Mutating a minibinder against a Methylacidiphilum tetraphosphatase

The target was bis(5'-nucleosidyl)-tetraphosphatase from Methylacidiphilum, possibly a single domain of that protein. Its site consisted mostly of loops and strands, where tyrosines and a leucine lay among many charged side chains.

Target sequence: MRKITRAAGFVIYKEEKGKPLYLLLRAYRNWDFPKGTIQSGESDFEAALRETEEETALNCFEFPFNQESKETDFYSKGKISKFFIAKLKEGEPVLRPSPELGRAEHHEWRWVNFEEALKLLPTHLIPILQWANARICSIETQKEEA

Starting binder, 74 residues: QLSPAERRERAFRRTVKRFRRKLRSYERAGSPGAAREQARTLAEQEAYMDRNPDLVAEMDASDLYDSEGLDEDE

Folding the sequences together gives this model.
């Protein structure tokens, strides 16, 4: 193993009936957030935007927490993924076909609540989900006090 | 020097790379025969992934389909 592989992505959410729903993508049996490897010459945030648009066709977001982020622990023999939080303003995910496969790289997308996301996501992403959910819920508490 | 688990993971990664190289080659060829072989190879890859769910979980979706990594040799 010669070096650490770094990826960047988003915990994408929308509000439905006052509760957050999270966008997850499935490849085979694995559920994940949209993310991909950071390329030379781009920032982590730029990589997250690029990969999200490539994987989901989504590009219309608010960033209530700016570029606040959280990284996973090491996984998959030296990979770290960094996640920002993005609130979807509009659009529906579209899983674009890969020319090499003749189909999309992911098999499914789904909007899920926090409890379902906990059941679907792999262990290394659970702290990311928990962090994002806590941040999102703190904004709702602040709104109620206003 | 590699543990049995490490050898299994290494073999898995090599096999995934081999599938991707075949898929890329058939896509580039673009003939009717190549399109049939592309579909067959994709079905083989999906069956292989289904038999190895623990190793698939160690390679997230971007790692499985990263075309920039297909030219790497060990």
């Amino acid at each position: 193993m010669r070096k650490i592989t770094r990826a960047a992505g988003f915990v994408i959410y929308k509000e439905e009936k006052g509760k957050p729903l999270y966008l997850l993508l499935r490849a085979y049996r694995n559920w994940d957030f949209p993310k991909g490897t950071i390329q030379s010459g781009e920032s982590d945030f730029e990589a997250a935007l690029r990969e999200t648009e490539e994987e989901t066709a989504l590009n219309c977001f608010e960033f209530p927490f700016n570029q606040e982020s959280k990284e996973t622990d090491f996984y998959s023999k030296g990979k770290i993924s960094k996640f920002f939080i993005a609130k979807l303003k509009e659009g529906e995910p579209v899983l674009r076909p890969s020319p090499e496969l003749g189909r999309a790289e992911h098999h499914e997308w789904r909007w899920v609540n926090f409890e379902e996301a906990l059941k679907l996501l792999p262990t290394h992403l659970i702290p990311i989900l928990q962090w994002a959910n806590a941040r999102i819920c703190s904004i709702e508490t602040q709104k109620e006090e206003a | 020097q590699l543990s049995p688990a490490e050898r299994r993971e290494r073999a898995f990664r090599r096999t995934v790379k081999r599938f991707r190289r075949k898929l890329r080659s058939y896509e580039r060829a673009g003939s009717p025969g190549a399109a049939r072989e592309q579909a067959r190879t994709l079905a083989e890859q999906e069956a292989y992934m289904d038999r190895n769910p623990d190793l698939v979980a160690e390679m997230d979706a971007s790692d499985l389909y990263d075309s920039e990594g297909l030219d790497e040799d060990e």

All structures and binding effects here were predicted by a model, and experiments might show otherwise. Each step mutated the current lead, meaning the best design so far, and was compared with it.

1. Binder Glu9, in helix 1, lay against the target's Lys77 in a salt bridge and was mutated to Arg. With this mutation, the complex was predicted to be about as stable as before. Arg9 kept no steady target contact, while binder Glu46 gained a hydrogen bond to target Tyr28. The bridge was probably dispensable or compensated for, and the starting design remained the lead.

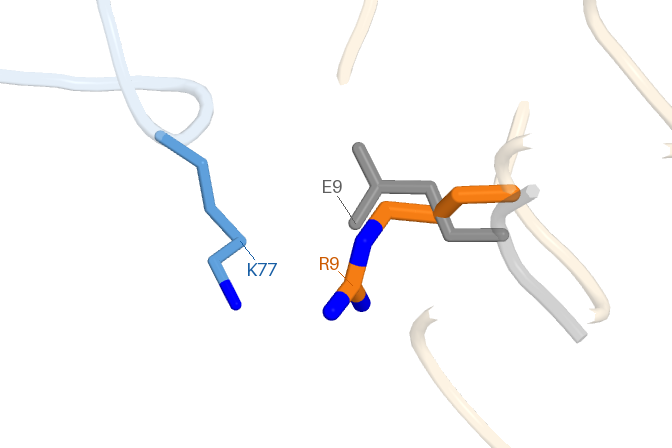
Glu9 to Arg beside target Lys77, with the old side chain in gray, the new one in orange and target residues in blue. These views use one predicted model apiece and draw its polar contacts as dashes; only those that persist from model to model count as bonds in the text.

2. Ser25 to Tyr, in helix 1, was combined with Leu42 to Ile, in helix 2. Ser25 had no steady target contact, whereas Leu42 rested on target Arg103. When both were applied, predicted binding went down. The variant could not be placed reliably on the target, and neither mutation could be blamed individually. Both were dropped.

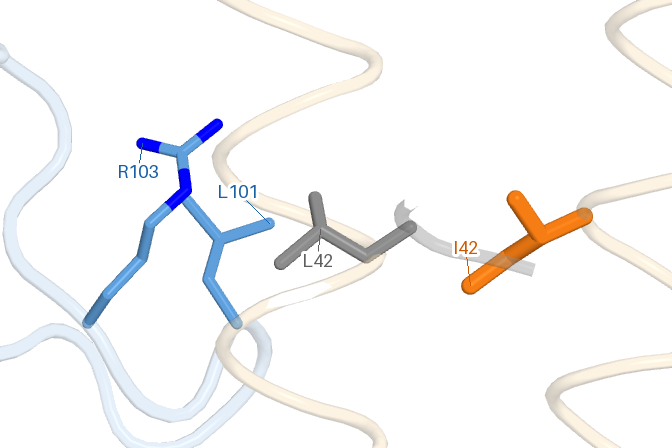
Leu42 to Ile, laid onto the earlier design's pose, near target Leu101 and Arg103.

3. Leu42, against target Arg103, was next mutated alone, to Gln. Carrying Gln42, the binder formed a stronger modelled interaction than the current lead. The glutamine only grazed target His107, but the binder shifted: its Arg13 gained a hydrogen bond to target Ser76, and its Asp50 gained hydrogen bonding to target Tyr28. Binder Asp60 and Tyr65 lost hydrogen bonds to target Tyr75 and Tyr28, respectively, and binder Leu64 came off Tyr28. The benefit probably arose from this rearrangement, and Gln42 was carried forward.

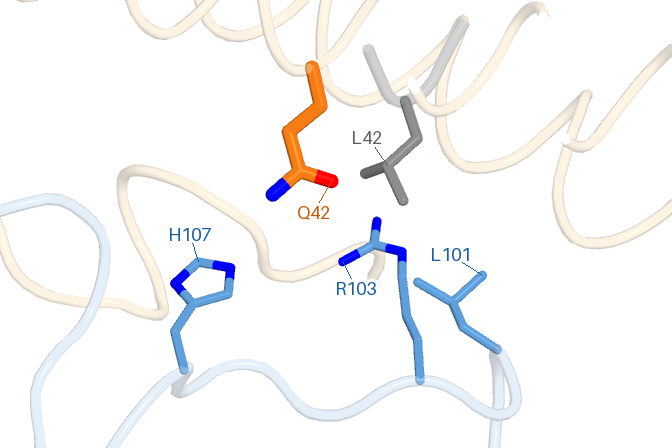
Leu42 to Gln, with target Leu101, Arg103 and His107.

4. Glu27, in helix 1, leaned on target Leu101 and Arg103 and was shortened to Ala. Compared with the current lead, the variant's predicted binding was judged worse. No dependable pose emerged, but in this setting the smaller side chain may have left that target loop less well supported. The lead kept Glu27.

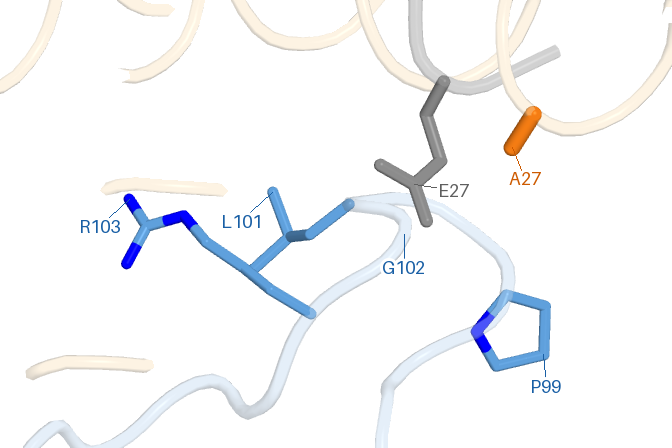
Glu27 to Ala, with target Pro99, Leu101, Gly102 and Arg103.

5. Asp50, in helix 2, was mutated to Glu. It had nestled against target Tyr28, hydrogen-bonding through backbone and side chain, and formed a salt bridge with target Arg29. The mutation shifted computed binding unfavorably and was discarded. The new contacts were uncertain, but with charge conserved, the extra methylene plausibly put the carboxylate out of register.

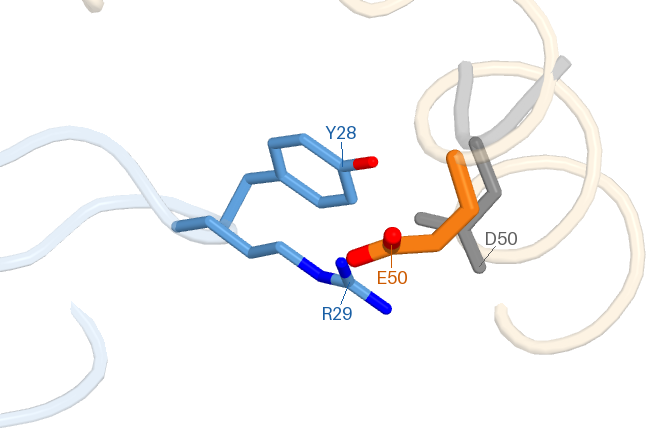
Asp50 to Glu, superimposed on the earlier design's pose, with target Tyr28 and Arg29.

6. Asp63, in helix 4, made a hydrogen bond to target Ser76 and a salt bridge with target Lys79. Once it became Ser, the complex was predicted to be far less stable, so Asp63 stayed. The model settled on no clear arrangement. Serine can hydrogen-bond but is short and neutral, suggesting that the pairing with lysine mattered.

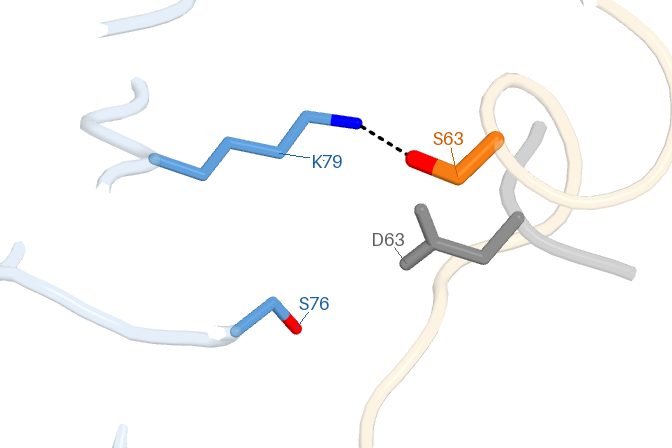
Asp63 to Ser, with target Ser76 and Lys79.

7. Glu46, in helix 2, lay against target Tyr28 and was mutated to Met. Predicted binding fell sharply, and the mutation was rejected. There was no trustworthy pose to inspect. Methionine usually sits well on aromatic rings, so the glutamate may have supplied more than packing, perhaps attraction to the site's basic residues.

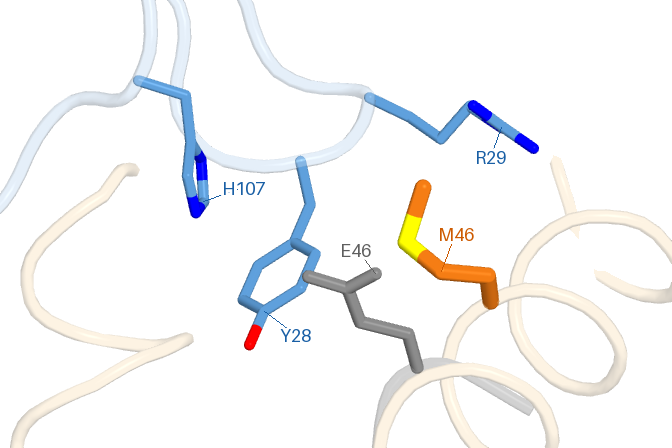
Glu46 to Met, with target Tyr28, Arg29 and His107.

8. Tyr65, in helix 4, contacted target Ala27, Tyr28 and His107 and was replaced by Gln. Carrying this mutation, the binder was expected to interact far more weakly than the current lead. Its placement was unresolved, but a flexible amide probably could not replace the broad surface of an aromatic ring. Tyr65 was retained.

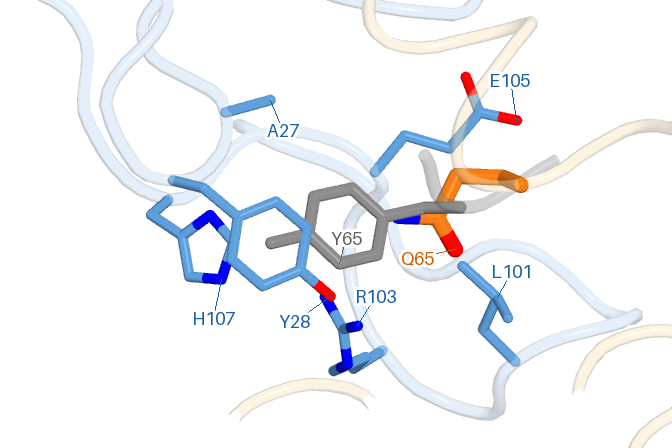
Tyr65 to Gln, with target residues including Ala27, Tyr28 and His107.

9. Gln42 to Leu was paired with Ser67 to Pro. Gln42 had brushed target His107, and Ser67, in a loop, had rested on target Leu101. The variant's computed binding was judged worse, and it was set aside without a reliable pose. Undoing step 3 could account for the loss, so the proline's effect remained unknown.

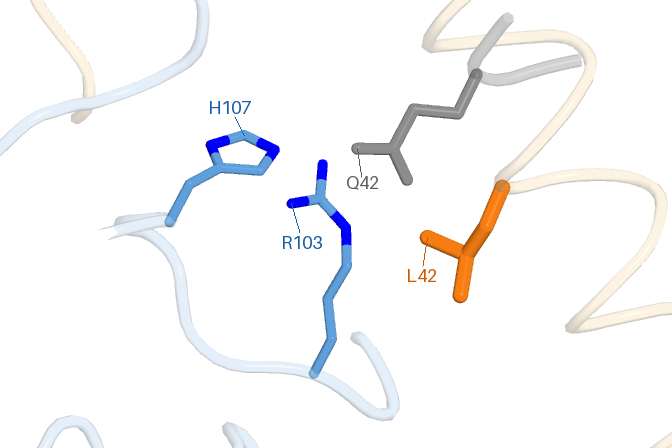
Gln42 to Leu, with target Arg103 and His107.

10. Glu27, still against target Leu101 and Arg103, was mutated to Leu. Placed in the current lead, leucine shifted predicted binding unfavorably and was not kept. Its contacts could not be assigned. Since alanine had also fallen short, losing the negative charge near Arg103 may have mattered more than size in this lead.

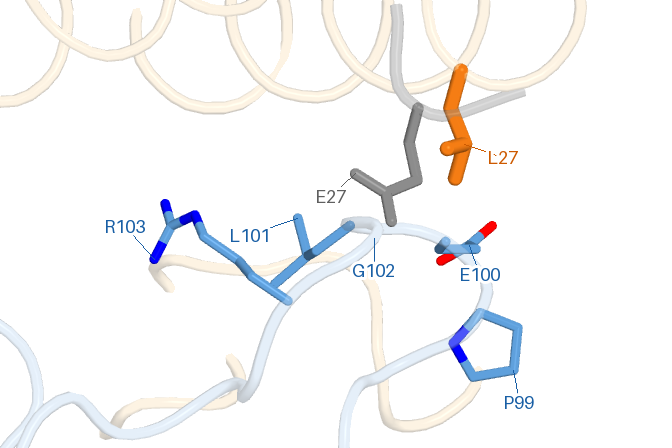
Glu27 to Leu, beside the target stretch from Pro99 to Arg103.

11. Arg13, in helix 1, was mutated to Asn. It had hydrogen-bonded to the backbone and side chain of target Ser76, while lying near the like charge of target Arg2. With Asn13, the complex was predicted to be much less stable, and Arg13 stayed. No convincing pose was found, but asparagine likely lacked the reach for Ser76, outweighing any relief from repulsion.

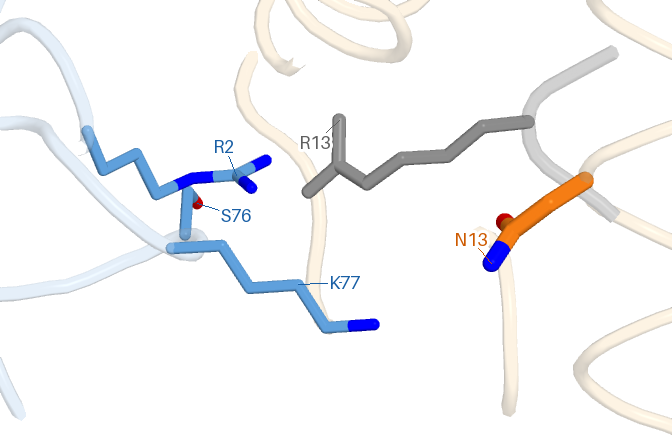
Arg13 to Asn, with target Arg2, Ser76 and Lys77.

12. Met59, a loop residue whose backbone hydrogen-bonded to target Asn30, was trimmed to Ala. Predicted binding stayed roughly flat, and the lead was unchanged. The backbone bond survived, suggesting that it did not need the methionine side chain. The binder shifted, bringing its Val56 onto target Arg29 and its Glu58 into hydrogen bonding with target Thr123. These gains may have offset the loss of binder Arg13's bond to target Ser76 and of packing by binder Glu46 and Met49 against target Tyr28.

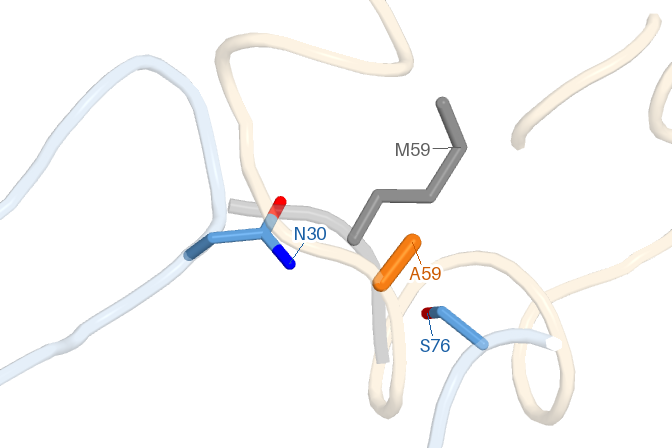
Met59 to Ala, with target Asn30 and Ser76.

13. Glu46, the neighbor of target Tyr28, was mutated to Arg. Carrying the reversed charge, the binder formed a far weaker modelled interaction than the current lead, which was retained. The geometry was undetermined. Together with step 7, this suggested a preference for an acid here, which neither methionine nor arginine could satisfy.

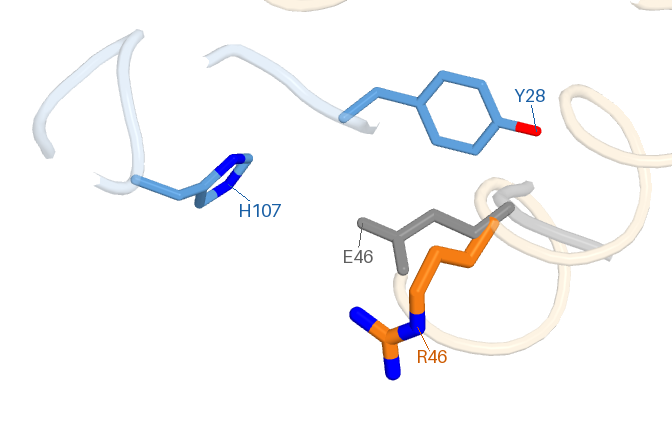
Glu46 to Arg, laid onto the earlier design's pose, with target Tyr28 and His107.

14. Asp63, the partner of target Ser76 and Lys79, was lengthened to Glu. This variant's predicted binding was judged far worse, and it was dropped. It yielded no dependable structure. Serine had removed the charge and glutamate preserved it, yet both fared badly, so the position probably needed a carboxylate at aspartate's particular reach.

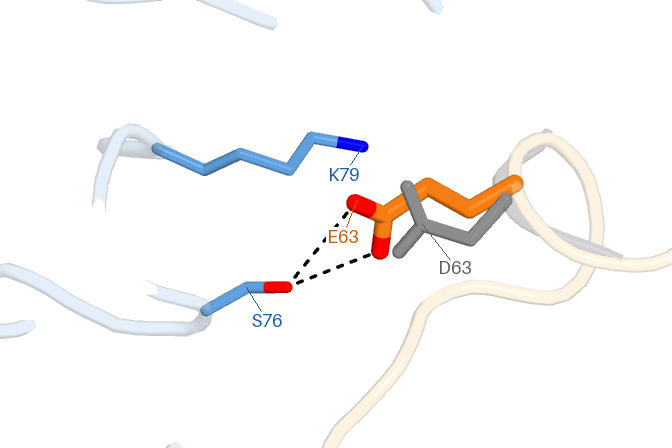
Asp63 to Glu, with target Ser76 and Lys79.

15. Arg24, in helix 1, made only glancing contact with target Arg103 and was mutated to Trp. The mutation moved computed binding in an unfavorable direction and was not adopted. With no reliable pose and so little original contact, the cause was unclear, although the indole may have been too bulky.

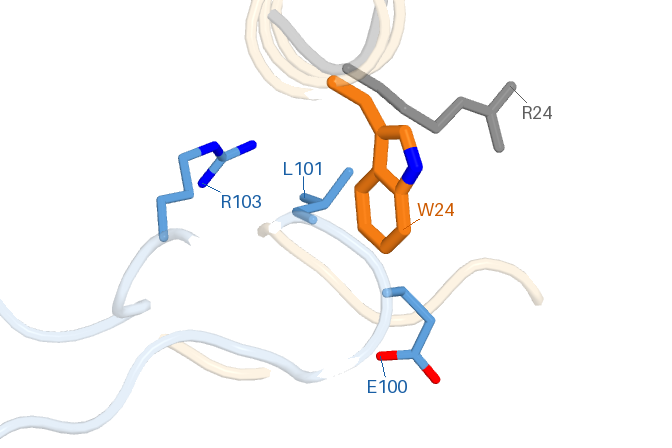
Arg24 to Trp, superimposed on the earlier design's pose, with target Glu100, Leu101 and Arg103.

16. Glu27 to Ala was combined with Glu58 to Asp. Glu27 lay against target Leu101 and Arg103, while Glu58, in a loop, skimmed target Tyr75, Ser76 and His124. With both mutations, the complex was predicted to be far more stable, and the variant became the lead. Ala27 still touched Leu101, and Asp58 settled against Ser76, hydrogen-bonding to its backbone. Binder Leu23 and Leu64 gained packing against target Leu101 and Tyr28, respectively, and binder Gln38 bonded to the Leu101 backbone. Ala27 alone had fared worse in step 4, so Asp58 apparently made the difference, perhaps because a shorter acid fitted closer to Ser76. Whether it needed Ala27 was untested.

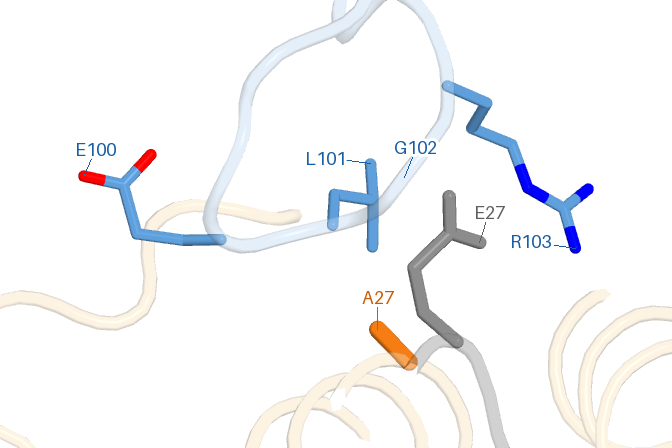
Glu27 to Ala, with target Glu100, Leu101, Gly102 and Arg103.

17. Arg24, which now only brushed target Glu100, was mutated to His. Predicted binding went up, and His24 was carried forward. It hydrogen-bonded to the backbone of Glu100 and lay against both Glu100 and Leu101, while binder Leu23 lost its Leu101 contact. A compact polar ring seemed to suit this loop better than a long arginine or a large tryptophan, though tryptophan had been tried in a different lead.

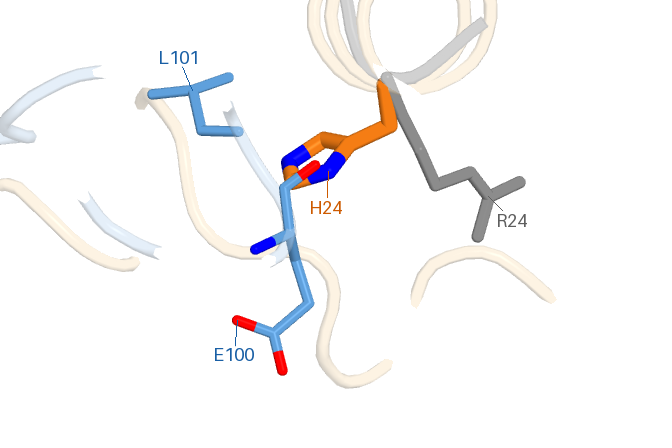
Arg24 to His, with target Glu100 and Leu101.

18. Met49, in helix 2, rested on target Tyr28 and was replaced by Leu. Carrying Leu49, the binder roughly matched the current lead in predicted binding, so Met49 stayed. Leucine kept the Tyr28 contact, suggesting that either hydrophobic side chain could serve. Binder Leu64 lost its contact with that ring, perhaps offset by binder Asp66 no longer lying near the like charge of target Glu105.

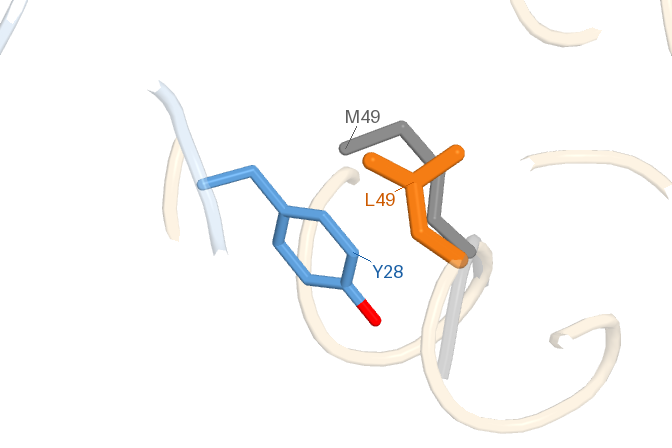
Met49 to Leu, with target Tyr28.

The best design was the lead from step 17, carrying Arg24 to His, Glu27 to Ala, Leu42 to Gln and Glu58 to Asp. Its predicted binding was far better than the starting design's, and its interface was modelled with confidence.

Final sequence: QLSPAERRERAFRRTVKRFRRKLHSYARAGSPGAAREQARTQAEQEAYMDRNPDLVADMDASDLYDSEGLDEDE

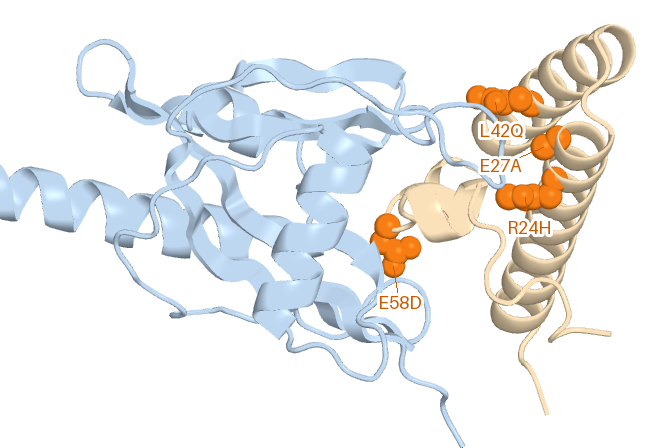
The whole final complex, with the target in pale blue, the binder in pale orange and side chains that differ from the start as orange spheres.

Overall, the predictions favored short acids precisely placed on this target: binder Asp50 at target Tyr28 and Arg29, Asp58 at target Ser76, and Asp63 at target Ser76 and Lys79. Binder Asp60, never varied, added salt bridges to target Lys35 and Lys79. They also favored a long hydrogen-bond donor, Arg13, reaching target Ser76, and acidic Glu46 with Met or Leu at position 49 against target Tyr28. Along the target loop from Glu100 to Glu105, the preferred binder residues were compact His24, polar Gln42, which finally hydrogen-bonded to target Arg103, and aromatic Tyr65. Ala27 was favored only alongside Asp58, while binder positions 9 and 59 tolerated the mutations tried. The predictions argued against lengthening Asp50 or Asp63, removing the acid at 46 or 63, shortening Arg13, giving up the ring at 65, or placing tryptophan at 24.